# Fitting a helical minibinder to a ubiquitin-conjugating enzyme

How can a binder grip a surface that offers few large side chains to hold? This site on the ubiquitin-conjugating enzyme E2-22 kDa of Drosophila melanogaster spreads alanine, proline and leucine across helices and loops, among polar and charged residues. A partner, here an 81-residue minibinder, must cover the nonpolar surface while accommodating those polar groups. All structures and binding effects below are computed, not measured.

Target sequence: MANMAVSRIKREFKEVMRSEEIVQCSIKIELVNDSWTELRGEIAGPPDTPYEGGKFVLEIKVPETYPFNPPKVRFITRIWHPNISSVTGAICLDILKDNWAAAMTLRTVLLSLQALLAAAEPDDPQDAVVAYQFKDKYDLFLLTAKHWTNAYAGGPHTFPDCDSKIQRLRDMGIDEHEARAVLSKENWNLEKATEGLFS

Starting binder: RRMFDGPNGPEQVRRYTNALIGALFVLWNAHRLGARAALREMDRIFDDLERHAPTGEARRHVRRVGRAFRRALRRRLARPR

Here is the predicted structure of the unmutated complex.
Amino acid sequence: MANMAVSRIKREFKEVMRSEEIVQCSIKIELVNDSWTELRGEIAGPPDTPYEGGKFVLEIKVPETYPFNPPKVRFITRIWHPNISSVTGAICLDILKDNWAAAMTLRTVLLSLQALLAAAEPDDPQDAVVAYQFKDKYDLFLLTAKHWTNAYAGGPHTFPDCDSKIQRLRDMGIDEHEARAVLSKENWNLEKATEGLFS
Amino acid sequence: RRMFDGPNGPEQVRRYTNALIGALFVLWNAHRLGARAALREMDRIFDDLERHAPTGEARRHVRRVGRAFRRALRRRLARPR
Repeated sequence: MANMAVSRIKREFKEVMRSEEIVQCSIKIELVNDSWTELRGEIAGPPDTPYEGGKFVLEIKVPETYPFNPPKVRFITRIWHPNISSVTGAICLDILKDNWAAAMTLRTVLLSLQALLAAAEPDDPQDAVVAYQFKDKYDLFLLTAKHWTNAYAGGPHTFPDCDSKIQRLRDMGIDEHEARAVLSKENWNLEKATEGLFS
Repeated sequence: RRMFDGPNGPEQVRRYTNALIGALFVLWNAHRLGARAALREMDRIFDDLERHAPTGEARRHVRRVGRAFRRALRRRLARPR
């Protein structure tokens, strides 16, 4: 049986590989275990965003019904963004759900995710905590997103005060990732983060 | 019916993708372009894309994306580089 999904993905994989977007927009794609239905994508954080300098890895699973149904995509690299779960990497993006079109390709998906990093939609969030911070405490959102980009994606922006607070929670036996998450949620207020961990 | 599923689907997806690339360009160069030019170009991109939307659902999606890009642009222009 010829698999339409596999045939489409092979062409789309070549499209991404030849695309100037590899060079200019820094999108990449590769196979997982030589499978054409399980892929790993990579997008660069856009310039002049808190994600700049970061590389974000994506899990891409292609259903047998592709291209009539979208690929299933999530972030493997942890990220602080209103439309991406800080816990699971689940993505809230219309084209990955009810607004998918069969003419869309892996290139469309990767570019749309890069665009989502540049232009968040806080009123249709995947992560309500991040979305609240984005809307009401934007400077803290930027600091937190830059810190997560440095910690998880190789970004250049360091914040020694964040690192110190994380270390203080780690000295109390808290896992680094949990410490970062709780501090981020509590706007880097160590006392409130400590209360949240032990209530 | 999903958006862009009609016979002109490939052209509509190409137009949509090109609009996203253009919008990213405007954001990346906002300070160099200057506030008036950047806002005008962003409006042009999404007004054009909305005008060519083939369905009400596509139009609503384009409006939503355009709103997000305009918000990002205004925030970027409000902060010095």

Each mutant is made from and compared with the parent sequence, the best design so far. Residues belong to the binder unless assigned to the target.

## Val13 to Trp, Ala68 to Tyr and Arg75 to Val

Val13, in helix 1, rests against target Ala103 and Met104. In helix 3, Ala68 meets target Ala119, while Arg75 lies against target Phe134 and Tyr138, hydrogen-bonding to the former's backbone. With Trp13, Tyr68 and Val75, predicted affinity is far lower.

The binder cannot be placed reliably. The aromatic rings may crowd the interface, but their effect cannot be separated from the loss of arginine.

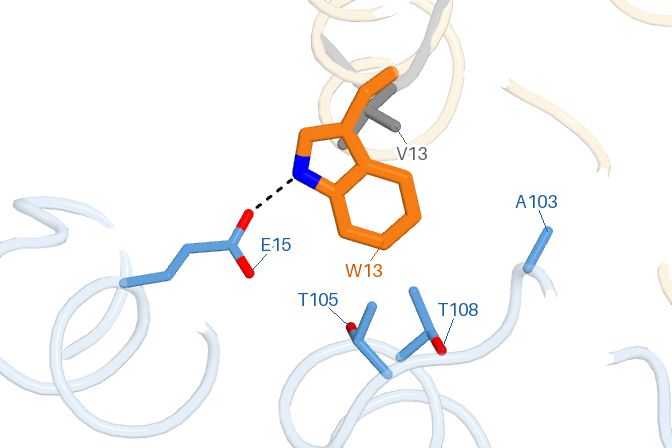
Val13 to Trp near target Ala103, Thr105 and Thr108, with the old binder overlaid on the new pose, the old side chain gray, the new orange and target residues blue. The close-ups each come from a single predicted structure, whose polar contacts are dashed; the text counts only contacts that most of the models share.

## Arg2 to Leu, Phe4 to Ile and Arg64 to Asn

In the N-terminal loop, Arg2 hydrogen-bonds to target Asn69 and the target Phe68 backbone, and Phe4 touches target Met104. Arg64, in helix 3, forms a salt bridge with target Asp94. Substituting Leu2, Ile4 and Asn64 leaves predicted binding essentially unchanged.

Leu2 makes a backbone hydrogen bond with target Asp98, Ile4 meets target Ala101, and Arg1 takes over at target Asn69. These contacts may offset the losses.

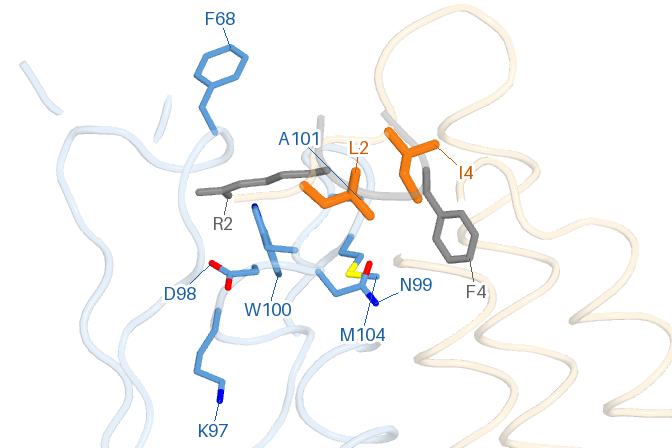
Arg2 to Leu and Phe4 to Ile, with target Phe68, Asp98, Asn99, Ala101 and Met104.

## Leu24 to Phe

Leu24, in helix 1, only grazes target Gln114, Ala115 and Ala118. With phenylalanine here, the mutant is predicted to bind far more weakly.

The ring contacts target Pro46, Gln114 and Ala118, while Arg75 loses its packing against target Phe134. A rigid ring probably fits this space poorly: added contact need not mean better fit.

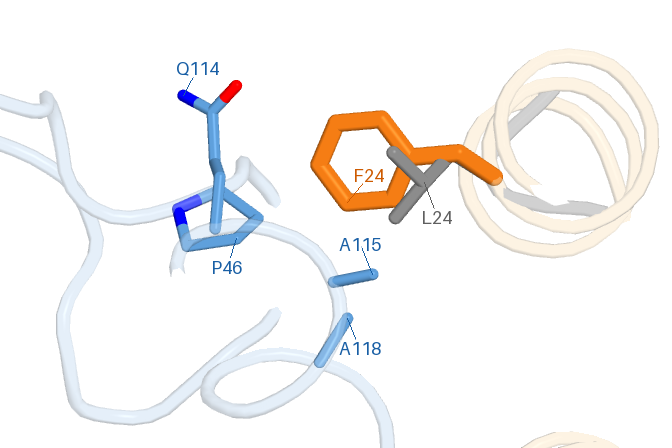
Leu24 to Phe among target Pro46, Gln114, Ala115 and Ala118.

## Pro10 to Glu, Ile21 to Ala and His61 to Phe

In helix 1, Pro10 touches target Ala103 and Ile21 touches target Leu111. His61, in helix 3, hydrogen-bonds to target Asp94. The mutant with Glu10, Ala21 and Phe61 has about the same predicted affinity.

The pose shifts, bringing Ala21 against target Glu21. His61's hydrogen bond and those of Arg2 disappear, perhaps balanced by new loop contacts with target Asp98 and Asn99.

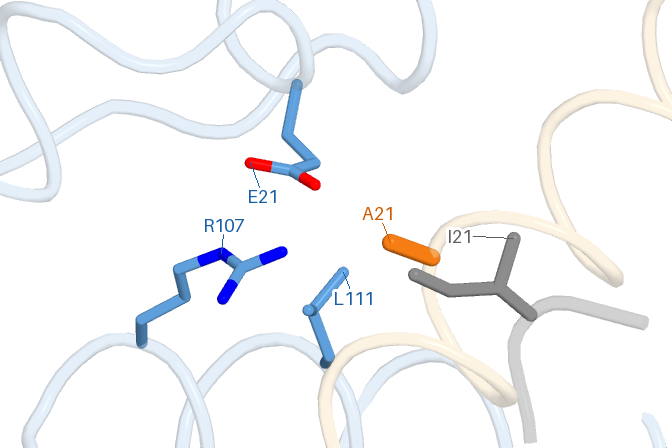
Ile21 to Ala beside target Glu21, Arg107 and Leu111.

## Leu24 to Trp, Ala68 to Ile and Ala72 to Phe

Leu24 sits near target Ala115, and both helix 3 alanines lie against target Ala119. When they become Trp24, Ile68 and Phe72, predicted binding is greatly reduced.

No dependable pose emerges. Every mutation adds bulk facing the same stretch of target, so crowding is a likely cause.

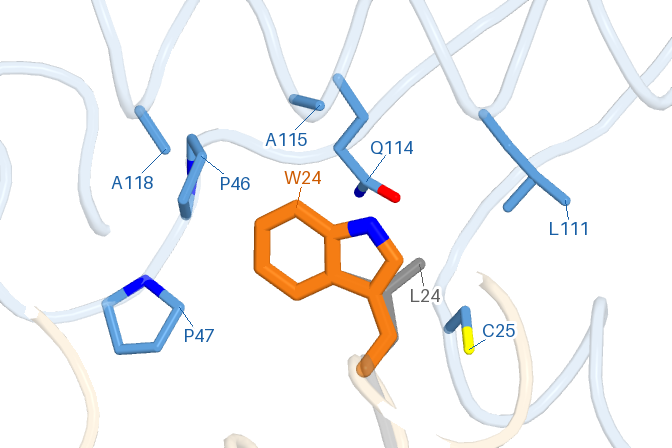
Leu24 to Trp near target Pro46, Gln114 and Ala118, with the old binder overlaid on the new pose.

## Asp5 to Arg

Loop residue Asp5 hydrogen-bonds to the backbone of target Ala102. Reversing its charge with arginine lowers predicted affinity.

Arg5 finds no lasting partner, and the salt bridge from Arg79 to target Asp139 is lost. Although Arg1 now pairs with target Asp98, this apparently fails to compensate.

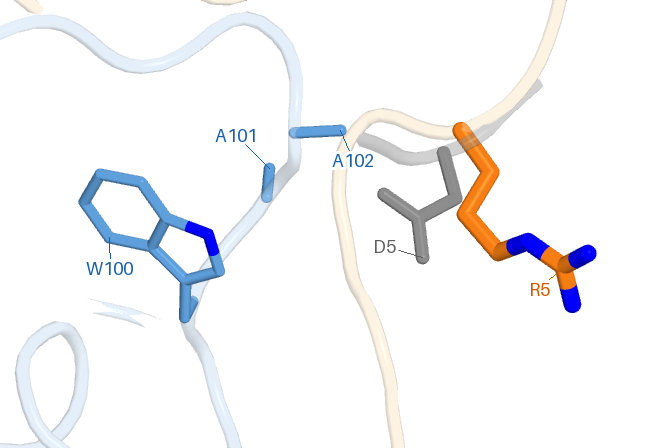
Asp5 to Arg beside target Trp100, Ala101 and Ala102.

## Thr17 to Trp, His61 to Asn and Arg75 to Trp

Thr17, in helix 1, brushes target Arg107, Thr108 and Leu111. His61 and Arg75 hydrogen-bond to target Asp94 and Phe134, respectively. Introducing Trp17, Asn61 and Trp75 gives far lower predicted affinity.

The pose becomes uncertain, so contacts cannot explain the result. Tryptophan may be too large for position 17.

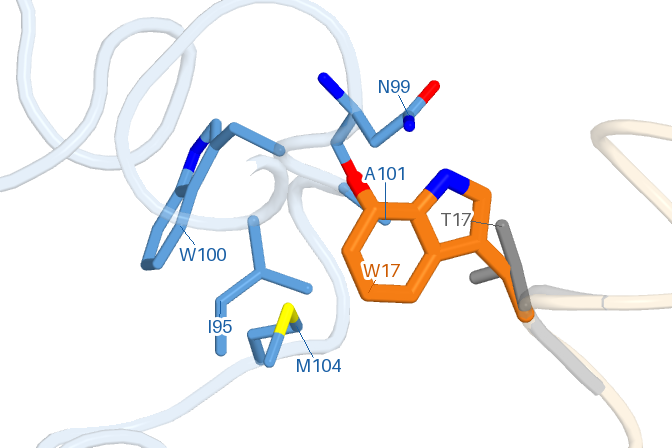
Thr17 to Trp near target Ile95, Trp100 and Met104, with the old binder overlaid on the new pose.

## Arg1 to Met, Asp5 to Arg and Ile21 to Ala

Arg1 has no stable target partner, Asp5 bonds to the target Ala102 backbone, and Ile21 touches target Leu111. With Met1, Arg5 and Ala21, the mutant is predicted to bind more tightly and becomes the parent sequence.

The pose shifts and Arg2 loses its hydrogen bonds. Arg5 bonds to the target Asp98 backbone, Thr17 bonds to target Thr108, and Leu24 settles against target Gln114. Ala21 still touches target Leu111, and its small size may let helix 1 seat differently. Yet Arg5 alone is unfavorable and Ala21 appears in an earlier neutral mutant, so credit goes to the combination.

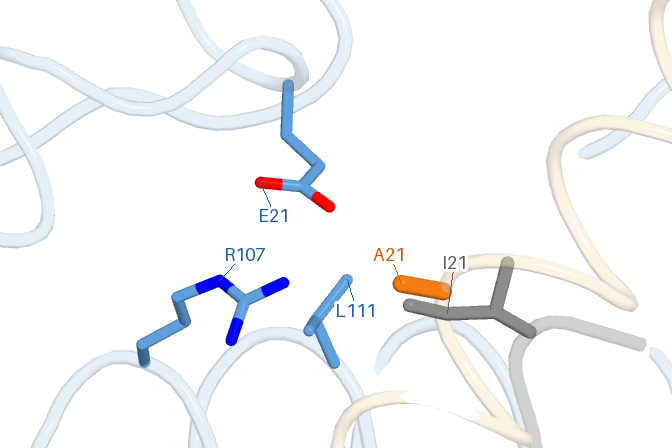
Ile21 to Ala with target Glu21, Arg107 and Leu111.

## Arg5 to Val, Pro10 to Ile and Ala21 to Met

Arg5 holds the target Asp98 backbone, while Pro10 and Ala21 touch target Ala103 and Leu111. Predicted binding is sharply reduced with Val5, Ile10 and Met21.

Ile10 keeps the proline's contact, but valine's side chain cannot hydrogen-bond, and Met21 lies against target Glu21. The lost bond and added bulk may both contribute.

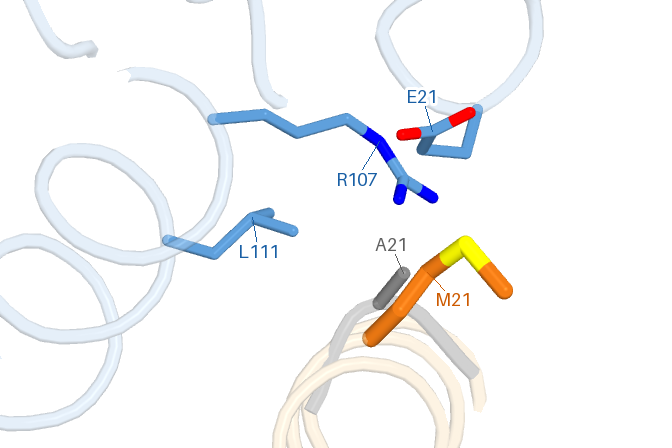
Ala21 to Met beside target Glu21, Arg107 and Leu111.

## Met3 to Leu

Met3, in the loop, lightly contacts target Asn99. On changing it to leucine, predicted binding is practically unchanged.

Leu3 makes the same glancing contact, suggesting that little depends on this side chain's exact shape.

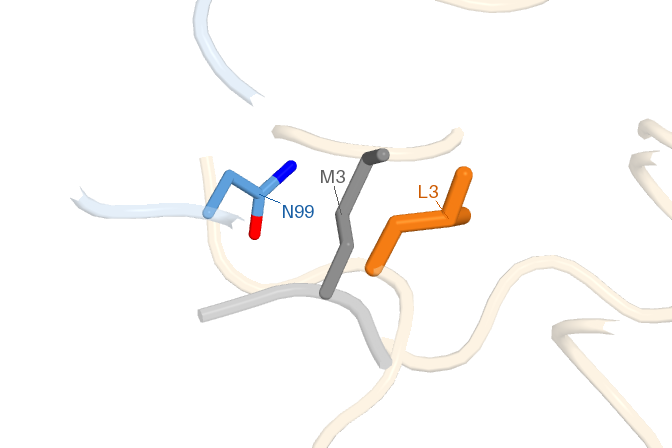
Met3 to Leu next to target Asn99.

## Pro10 to Ala, Phe25 to Tyr and Trp28 to Phe

Along helix 1, Pro10 meets target Ala103 and Phe25 meets target Gln24. Trp28 spreads over target Ser26, Ala44 through Pro47, and Gln114. With Ala10, Tyr25 and Phe28, predicted affinity stays about level.

Ala10 only skims its partner, but Tyr25 retains its contact and Phe28 covers much of the tryptophan's patch. A smaller ring seems sufficient there.

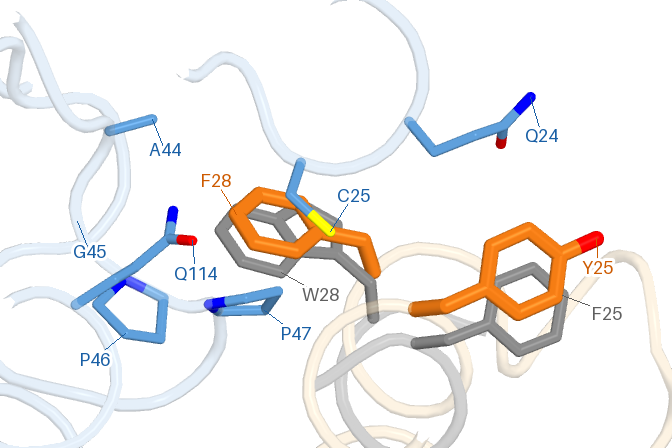
Trp28 to Phe and Phe25 to Tyr, with target Gln24, Ala44, Pro46, Pro47 and Gln114.

## Arg2 to Asp, Trp28 to Asp and Arg76 to Val

Arg2 grazes target Asn99, and Trp28 covers the patch around target Pro46. Arg76, in helix 3, touches target Pro47 and forms a salt bridge with target Asp48. The mutant carrying Asp2, Asp28 and Val76 is predicted to bind much more weakly.

Its placement is unresolved. One plausible cost is stripping water from the charged Asp28 against a largely nonpolar patch.

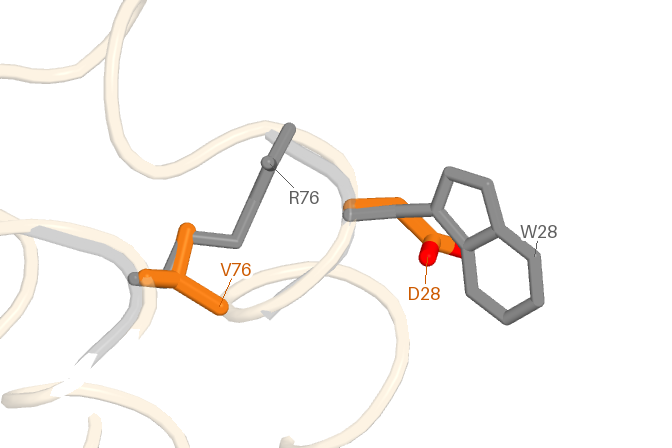
Trp28 to Asp and Arg76 to Val, with the old binder overlaid on the new pose and no target residue near enough to draw.

## Asn18 to Glu, Gly56 to Ala and Val65 to Leu

Asn18, in helix 1, hydrogen-bonds to target Arg107, whereas Gly56 and Val65, in helix 3, make no persistent target contact. Predicted binding is improved with Glu18, Ala56 and Leu65, and all three enter the parent sequence.

Glu18 turns the hydrogen bond into a salt bridge, and Leu65 just reaches target Ala119. Charge pairing is an attractive explanation, though alanine also favors a helix more than glycine does, and the effects are not separated.

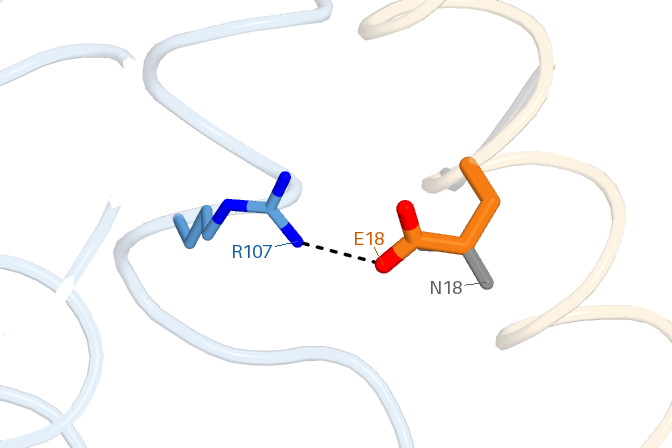
Asn18 to Glu beside target Arg107.

## Arg76 to Ile

Arg76 lies against target Pro47 and Asp48, pairing with the latter's charge. Isoleucine here gives slightly higher predicted affinity and is carried forward.

Ile76 touches both residues, while Arg75 takes over the salt bridge and Ala72 also reaches target Asp48. The gain may come from placing a nonpolar side chain against proline while a neighbor satisfies the charge.

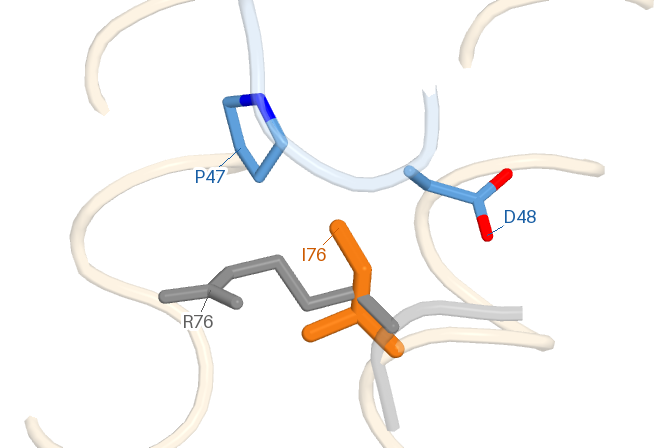
Arg76 to Ile with target Pro47 and Asp48.

## Gly9 to Ala, Phe25 to Tyr and His61 to Phe

Gly9, in helix 1, lacks a regular target partner, Phe25 touches target Gln24, and His61 skims target Glu121. Together, Ala9, Tyr25 and Phe61 make little difference to predicted binding.

Tyr25 preserves its contact, Ala9 brushes target Ala103, and Phe61 makes no sustained contact. These positions appear peripheral.

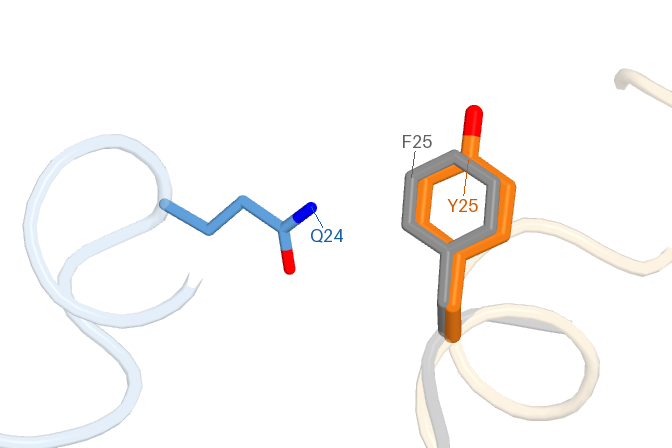
Phe25 to Tyr beside target Gln24.

## Asn29 to Ser

Asn29, in helix 1, makes marginal contact with target Gln24. When it is shortened to serine, predicted affinity is lower.

Ser29 loses that contact, Leu24 leaves target Pro46, and Ala72 leaves target Asp48. The effect may be indirect, but the contacts do not clearly explain it.

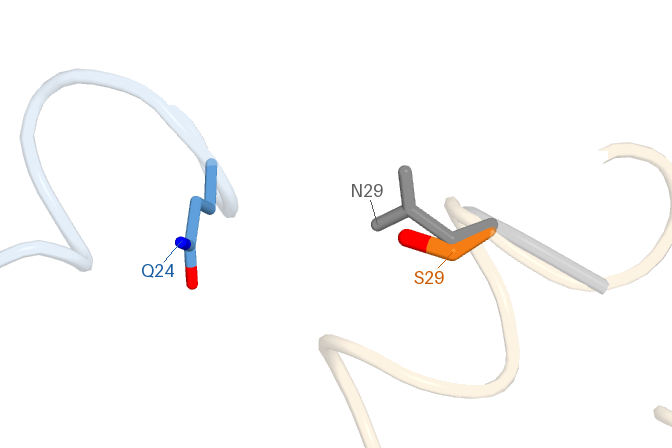
Asn29 to Ser near target Gln24.

## Trp28 to Asn, Ala68 to Val and Ala72 to Asn

Trp28 covers the patch around target Pro46, Ala68 meets target Ala119, and Ala72 meets target Asp48. With Asn28, Val68 and Asn72, the mutant is predicted to bind about as tightly as the parent sequence.

Asn28 touches target Pro47 and hydrogen-bonds to target Gln24, perhaps making up for the missing ring. Val68 keeps its contact, while Asn72 makes only light ones.

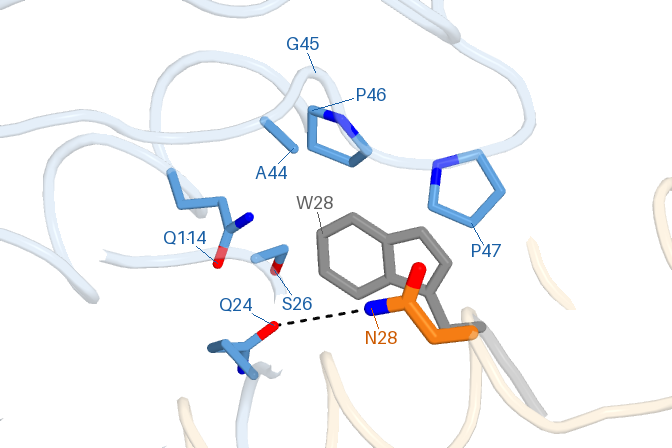
Trp28 to Asn among target Gln24, Ser26, Pro46, Pro47 and Gln114.

## Arg5 to Asn, Arg64 to Gln and Phe69 to Tyr

Arg5 bonds to the target Asp98 backbone, and Arg64 forms a salt bridge with target Glu121. Phe69, in helix 3, covers target Ala115 and Ala118. Changing them to Asn5, Gln64 and Tyr69 reduces predicted binding.

Asn5 loses the backbone bond, Gln64 offers a neutral hydrogen bond in place of the salt bridge, and Tyr69 brings a hydroxyl toward the same alanines. Any of these could be costly.

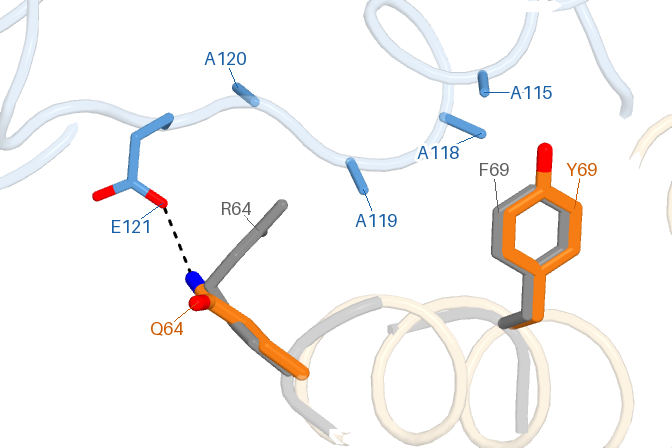
Phe69 to Tyr and Arg64 to Gln, with target Ala115, Ala118 and Glu121.

## Leu24 to Ser

Leu24 rests against target Pro46 and Gln114. With serine in its place, predicted binding is roughly unchanged.

Ser24 only brushes target Gln24 and Gln114, while Asn29 and Arg64 gain hydrogen bonds to the target. Considering the earlier aromatic mutations, this position seems to tolerate lost bulk better than added bulk.

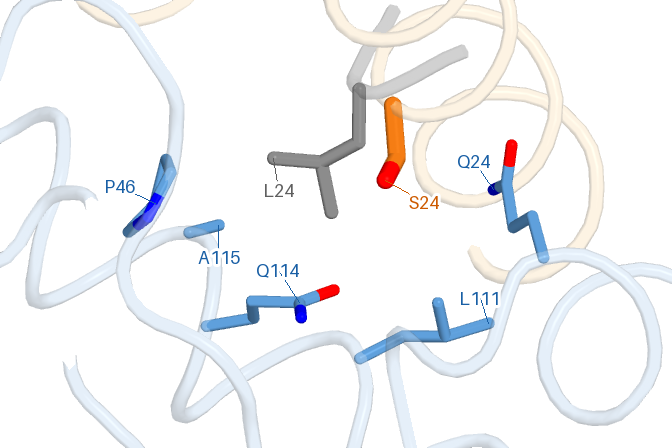
Leu24 to Ser with target Gln24, Pro46, Leu111, Gln114 and Ala115.

## What this target asks of a binder

The best design carries Arg1 to Met, Asp5 to Arg, Asn18 to Glu, Ile21 to Ala, Gly56 to Ala, Val65 to Leu and Arg76 to Ile. Its interface is confidently modelled, and its predicted affinity is far higher than that of the starting binder.

Final sequence: MRMFRGPNGPEQVRRYTEALAGALFVLWNAHRLGARAALREMDRIFDDLERHAPTAEARRHVRRLGRAFRRALRRILARPR

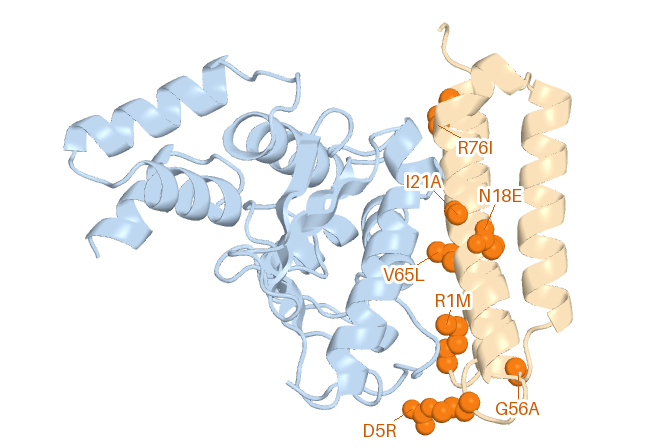
The final complex, with the target pale blue, the binder pale orange and side chains that differ from the start as orange spheres.

The predictions favor a largely nonpolar face of modest bulk. Val13 meets target Ala103 and Met104, while Leu20, Ala21, Leu24, Ala68 and Phe69 cover the target surface from Leu111 to Ala119. Leu27, Trp28 and Ile76 gather around target Pro47, although position 28 also accepts phenylalanine or asparagine in the combinations tried.

Around this face, the favored design matches polar groups: Glu18 with target Arg107, Arg64 with target Glu121, Arg75 with target Asp48, Thr17 with target Thr108 and, in the shifted pose, Arg5 with the target Asp98 backbone.

Single mutations argue against phenylalanine at position 24 and serine at 29. With less certainty, because the mutations come in groups, the predictions also disfavor large rings at 13, 17, 68 and 72, methionine at 21 and a negative charge at 28.